Scientist: The target is an LPD29 domain-containing protein from Cellulosimicrobium, possibly just one domain, and the binder is a 73-residue minibinder.

Target: MGAADQIVKVPAVEAARRLRAALRVAFPGQKFSVRTRRSTYGHGLSVRWAGGPTQTAVGAVASAFEGRRSDAMTDCSRPVTVTYAGARVRYLVTDIDVYRVDDEQGE

Starting design: SNEFERLLRRAKRKGFFVEAEEDPEGPEFPAPPPSLTVIDKNGNRLTANVDGMSDAQKADLAARQIRRLEAMQ

In silico complex, binder last:
């Protein structure tokens, strides 16, 4: 039970669902592929789309779902806590790869 | 599931990269099928379609791919 004064750990699959919902709000009509990656280095998300918003704009939305923050002083990443729907949340996601698929042939 | 996570920890200790990439709700944008990739320390790579597989099946497949790559070394 994740009470309001406790941190709720959210698995990568649910983080992906929430990110997809946030992208629909931020970029109505834009189609995205939001996938989970489970690897020897951790769980991640990847976001792909063609046309429309820039990688910077999409990355800004995706940053709300990052579960870790790099600390340059220690060369380590640390978990972060964010707020979602009034709850304190920690997304179990080590990285989010945001990639605009360039469909331009010859560039 | 615990089975695939245990496989990932064992693979990391042996120096293998293993990754499963999947779309939990299906794509709104055309994407390759869900995949499992195994890469050894020499860069040799095996990739398989894992559509419809359970985590236990993915773990078993990855273990077989690791053994195959080890036999090539």
């Amino acid at each position: 039970m994740g009470a309001a004064d406790q941190i709720v750990k959210v698995p990568a699959v649910e983080a992906a669902r929430r990110l997809r919902a946030a992208l629909r709000v931020a970029f109505p009509g834009q189609k995205f592929s939001v996938r989970t990656r489970r690897s020897t280095y951790g769980h991640g998300l990847s976001v792909r789309w063609a046309g429309g918003p820039t990688q910077t704009a999409v990355g800004a939305v995706a940053s709300a779902f990052e579960g870790r923050r790099s600390d340059a002083m220690t060369d380590c990443s640390r978990p972060v806590t964010v707020t979602y729907a009034g709850a304190r949340v920690r997304y179990l996601v080590t990285d989010i790869d945001v990639y605009r698929v360039d469909d331009e042939q010859g560039e | 599931s615990n089975e695939f996570e245990r496989l990932l920890r064992r693979a990391k200790r042996k120096g293998f990269f293993v990754e499963a990439e999947e779309d939990p709700e299906g794509p709104e944008f055309p994407a390759p099928p869900p995949s499992l990739t195994v890469i050894d320390k020499n860069g040799n790579r095996l990739t398989a379609n894992v559509d419809g597989m359970s985590d236990a099946q993915k773990a078993d497949l990855a273990a077989r791919q690791i053994r195959r790559l080890e036999a090539m070394q």

How does it sit?

Colleague: These complexes are models, so both the structures and the binding outcomes are predictions rather than measurements. The binder's first strand pairs with the target, with V18, A20 and E22 making backbone hydrogen bonds to target T40, R38 and T36. Binder glutamates meet target arginines, and the first helix rests against target R38 to T40. The loop after the strand reaches target R17 and R20, on a helix, and the surface around target W49.

Scientist: What happens with L8W, E21Y and P24T?

Colleague: The predicted effect is negative. In the first helix, W8 adds contact with target H43, but binder E5 loses its hydrogen bond to that residue. Y21 gives up a hydrogen bond to target S46, and T24 loses contact with target T36. Any of these could contribute.

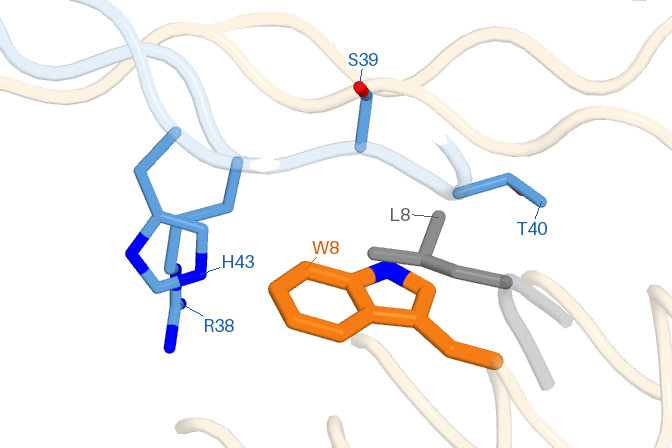
L8W beside target R38, S39, T40 and H43, with the old side chain gray, the new one orange and target residues blue. Here and below, any dashes link polar atoms that lie close in one sampled model; the text follows the consensus of the predictions, so the two can differ.

Scientist: And the loop changes E25I and E28L?

Colleague: The calculation has no real preference. I25 trades salt bridges to target R17 and R20 for packing on them and on target A16, while L28 loses the bridge to target R24. Those exposed charge pairs may be worth little, or the packing may compensate. The starting design remains the current lead.

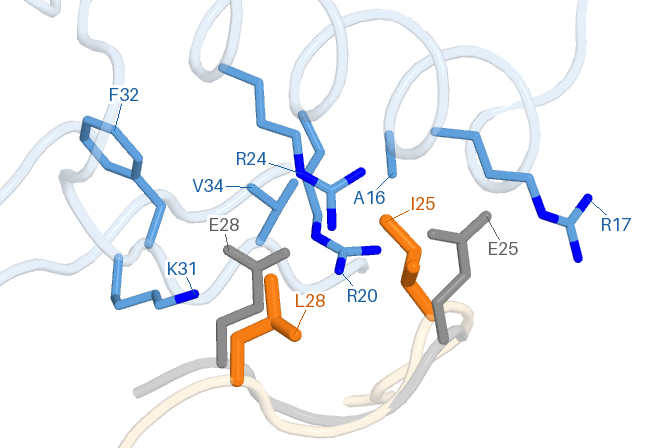
E25I and E28L near target A16, R17, R20, R24 and K31.

Scientist: How about E25T with F29N?

Colleague: It comes out about level in silico. T25 hydrogen-bonds to target R20. N29 leaves the patch around target F32, W49 and V101 and touches target K31 instead. A new salt bridge from binder E28 to target R35 may offset that loss.

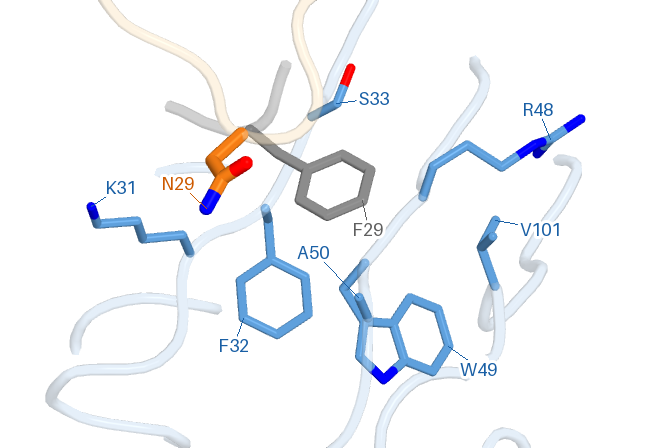
F29N with target K31, F32, W49 and V101.

Scientist: What do E22P and K58I do?

Colleague: That variant is disfavored by the calculation. Proline has no backbone NH to donate, and position 22 loses its strand pairing with target T36 and its salt bridge to target R38. That probably outweighs removing the second helix's K58 from beside the like-charged target R38.

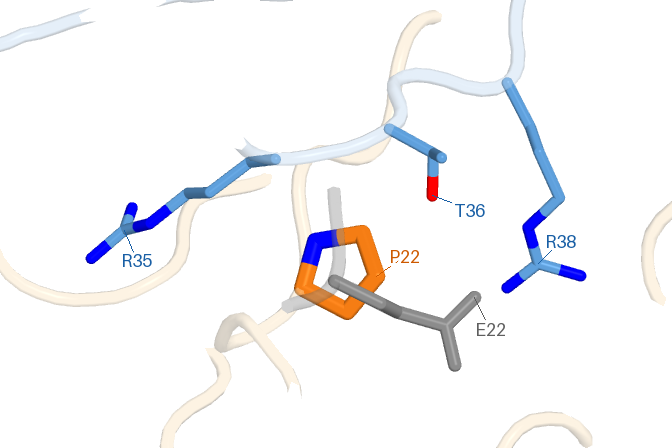
E22P against target R35, T36 and R38.

Scientist: What about F17Y and D55E?

Colleague: The predicted effect is neutral. Y17, in the strand, still lies against target S39 and Y41, and E55, in the second helix, still pairs with target R38. Both changes preserve the original chemistry.

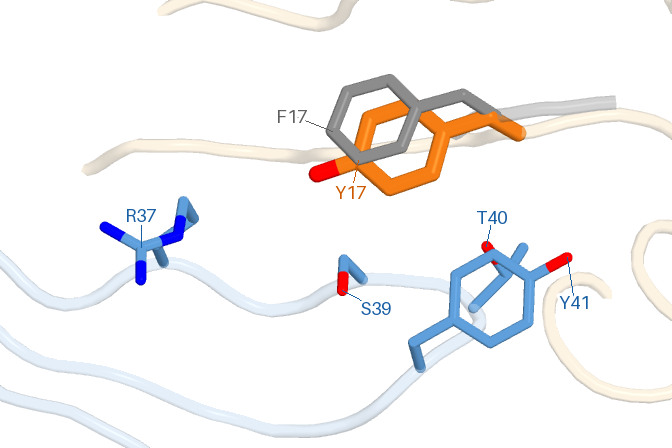
F17Y near target S39 and Y41.

Scientist: And E19Q with P32F?

Colleague: It ties with the current lead in silico. Q19 keeps its packing on target R37 and S39 but loses the salt bridge to R37. In the loop, F32 retains the backbone bond to target R35 and adds contact with target R48, possibly balancing the loss.

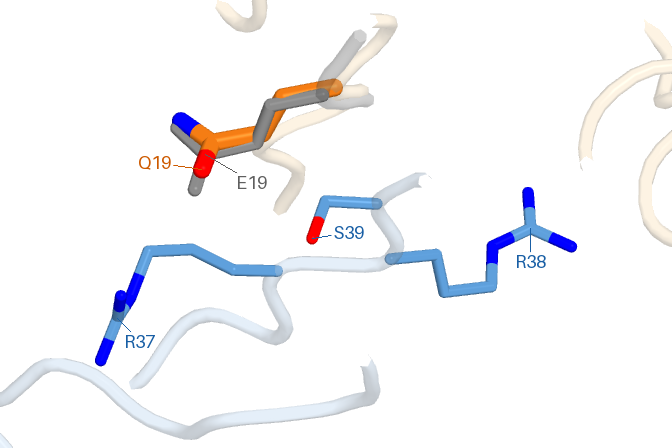
E19Q alongside target R37, R38 and S39.

Scientist: How do A11Q, F16H and A20S fare?

Colleague: They underperform in silico, for reasons the contacts don't reveal. Positions 11 and 16 only graze target T40, before and after, and S20 keeps the backbone bond to target R38.

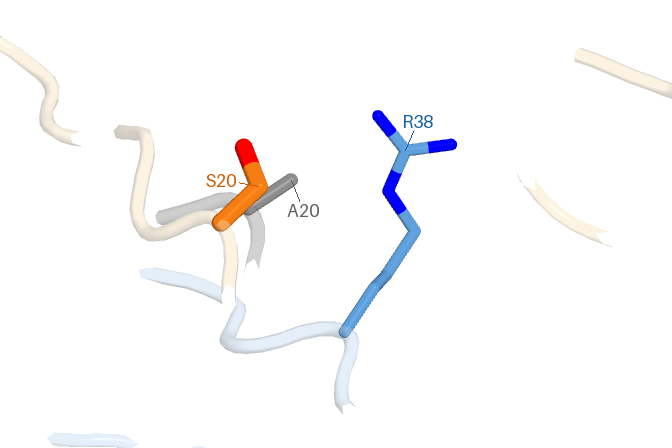
A20S next to target R38.

Scientist: What comes of E28Q and P34K?

Colleague: The calculation favors this variant, which becomes the current lead. Q28 gives up the salt bridge to target R24, but packs on target R20 and S33 and hydrogen-bonds to R20 and the backbone of target V34. Its amide can both donate and accept, which may anchor the loop better. K34 packs on target R35 despite their like charges, and binder E5 gains a bridge to target R38. Neither change can take sole credit.

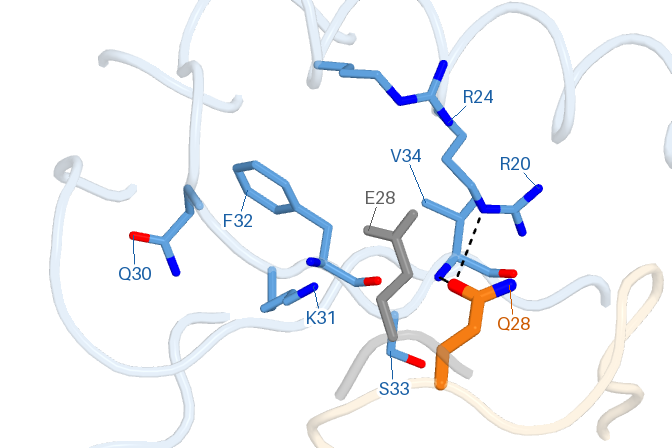
E28Q among target R20, R24, K31, S33 and V34.

Scientist: From there, what about F4Y and A20F?

Colleague: Here the predicted effect is negative. Y4 still touches target R38, and F20 adds packing on it, but binder L8 loses that contact and binder D23 stops packing on target R35. The larger side chains may crowd the space between the binder's helix and strand.

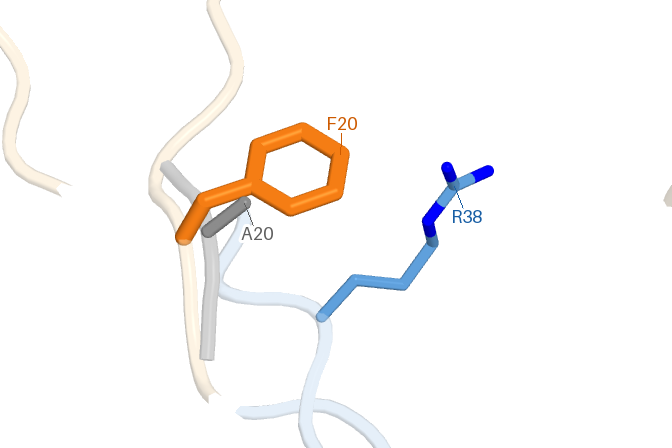
A20F beside target R38.

Scientist: And D23E, E25G and P32D?

Colleague: Together they are disfavored by the calculation. E23 keeps the salt bridge to target R35, and D32 gains one to target R48. However, G25 loses its packing on target R17 and R20 along with the R20 bridge, and binder E21 and K34 stop packing on target R35. Since isoleucine and threonine were tolerated at 25, glycine's missing side chain or flexibility may matter more than charge.

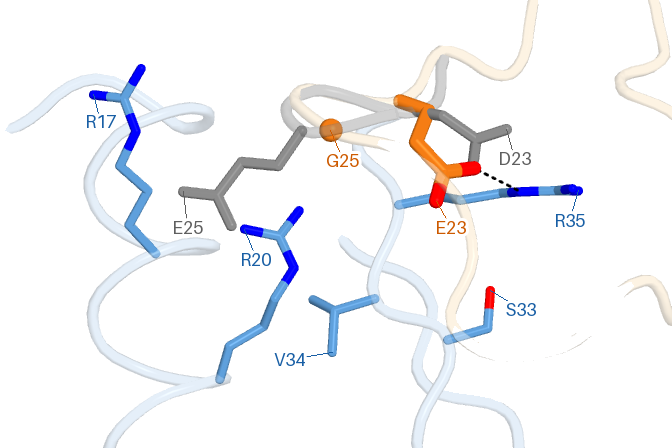
D23E and E25G with target R17, R20 and R35.

Scientist: How about E21T, K34R and K58R?

Colleague: That variant underperforms badly in silico. T21 loses its salt bridge and packing with target R35, touching target R37 instead. R34 stays near target R35 but no longer packs on it, and R58 remains near target R38. Removing an acid while keeping those positive charges may leave more repulsion.

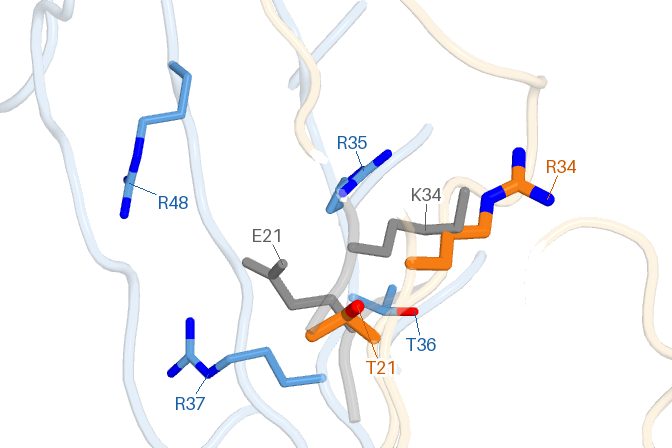
E21T and K34R around target R35, R37 and R48.

Scientist: What do L8Q and Q28M give?

Colleague: A strongly negative predicted effect, with no reliable placement of the binder. L8 had packed on target R38 to T40, and Q28 had hydrogen-bonded to target R20 and V34. Glutamine makes the first site polar, while methionine cannot replace the amide's bonds at the second. Either could matter.

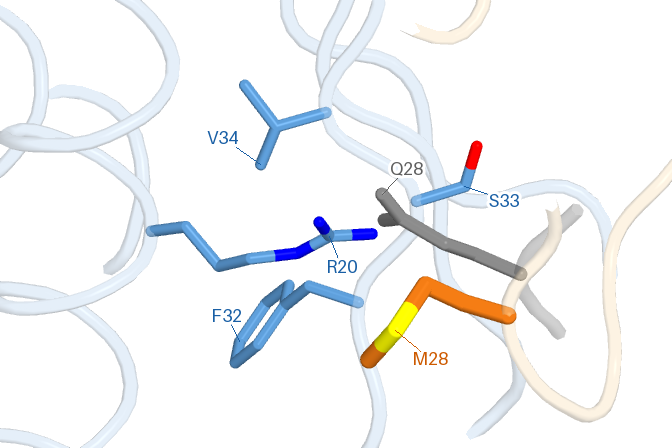
Q28M near target R20, F32, S33 and V34.

Scientist: And E19R with E25D?

Colleague: The calculation strongly disfavors the pair, and the binding mode becomes uncertain. R19 would put a positive charge against target R37, E19's former partner, which is plausibly harsher than the neutral glutamine. D25 shortens the reach toward target R20.

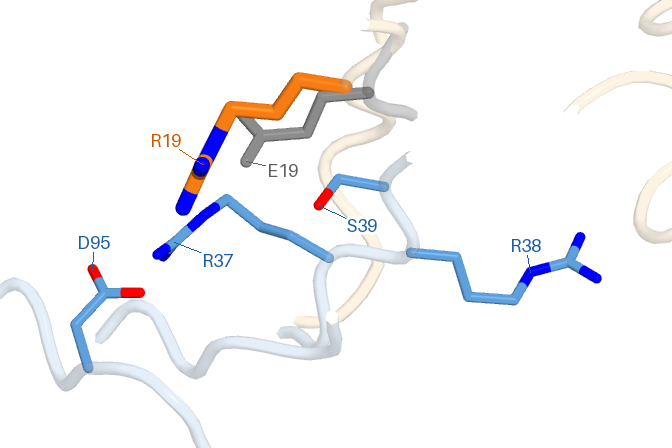
E19R, laid onto the earlier design's pose, with target R37, R38, S39 and D95.

Scientist: What happens with L8Y and K34W?

Colleague: They underperform by a wide margin in silico, and the model cannot place the binder with confidence. Aromatic rings replace L8, against target R38 to T40, and K34, against target R35. They may fit poorly, though there are no dependable new contacts to confirm it.

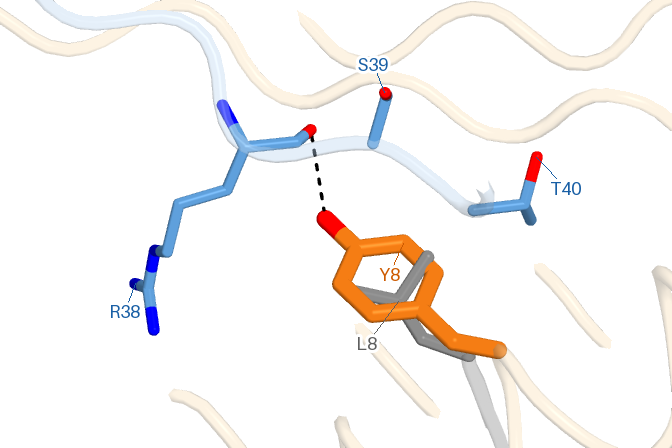
L8Y by target R38, S39 and T40.

Scientist: What about V18N and P30V?

Colleague: The predicted effect is sharply negative, leaving no trustworthy arrangement. V18 had paired with target T40, and asparagine suits a strand less well. P30 had packed on target R48 and W49, with a backbone bond to target S33, so valine may loosen a useful loop shape.

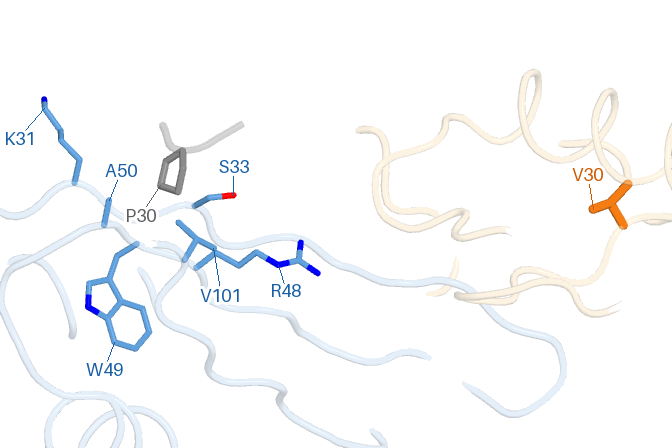
P30V, laid onto the earlier design's pose, near target S33, R48 and W49.

Scientist: And E19Y, P24Q and F29Q?

Colleague: This combination is disfavored by the calculation. Y19 keeps its packing but loses the bridge to target R37. Q24 leaves the nonpolar target V13 to hydrogen-bond with target S33 and pack on target R35, and Q29 scarcely reaches target K31. Earlier variants tolerated losing that bridge or F29's ring, so position 24 is a suspect, though unproven.

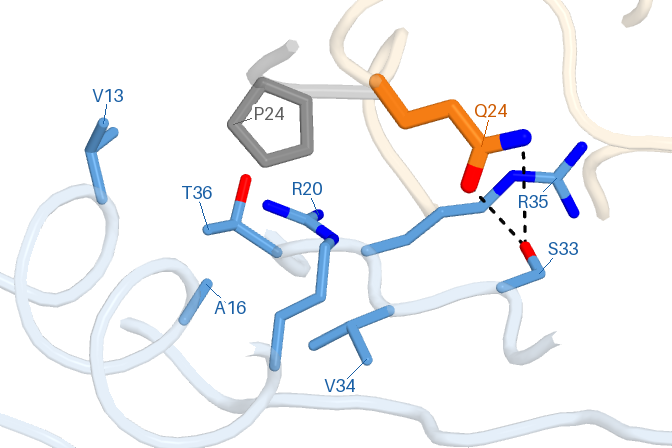
P24Q with target V13, S33 and R35.

Scientist: How do A20V, P24L and S35R fare?

Colleague: They outperform the current lead in silico and are carried forward. V20 keeps the backbone bond to target R38 and adds packing, with a compact side chain that suits strands. Where proline touched target V13, L24 nestles against target A16, R17, R20 and V34, probably exploiting the arginines' nonpolar stems. Binder E25 gains a backbone bond to target R20. The binder's R35, in its second strand, makes no lasting target contact. The added packing is a likely explanation, but no change is isolated.

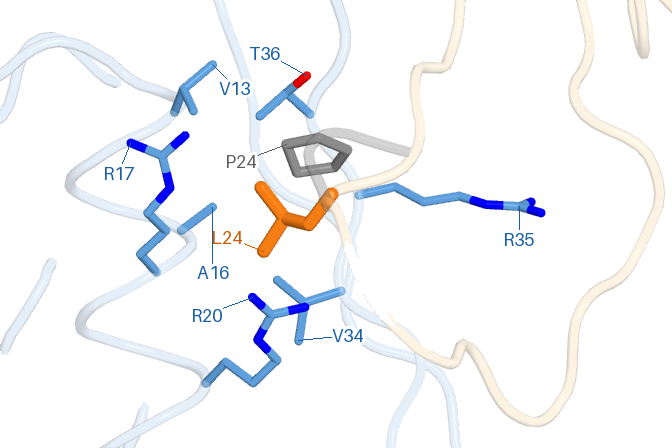
P24L among target V13, A16, R17, R20 and V34.

Scientist: Which design is best overall?

Colleague: That one, carrying A20V, P24L, E28Q, P34K and S35R. It far outperforms the starting design in silico, and its modeled interface is confident.

Final design: SNEFERLLRRAKRKGFFVEVEEDLEGPQFPAPPKRLTVIDKNGNRLTANVDGMSDAQKADLAARQIRRLEAMQ

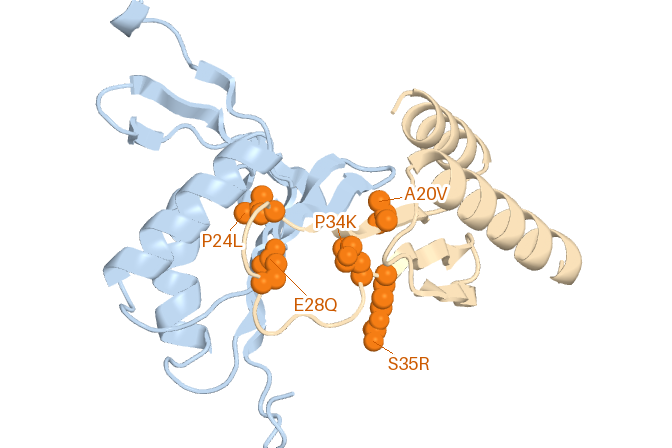
The final complex, with the target pale blue, the binder pale orange and side chains that differ from the start as orange spheres.

Scientist: So what does this target want from a binder?

Colleague: The predictions favor a strand paired with target T40, R38 and T36 through binder positions 18, 20 and 22, with valine at 18 and 20. They favor acids at binder 21 to 23 facing target R35 and R38, and an acid or neutral amide at 19 facing target R37. Around that strand, the best design has leucine at 8, an aromatic at 17, leucine at 24 against the target helix, glutamine at 28 bonding to the target backbone, and proline at 30 by target W49. Binder positions 25 and 29 tolerate some variety.

The calculation disfavors variants with proline at 22, arginine at 19, glycine or aspartate at 25, aromatics at 8 or 20, or polar residues at 8, 18 or 24. Every one of those changes came with others, so treat each as a caution about the position rather than an isolated effect.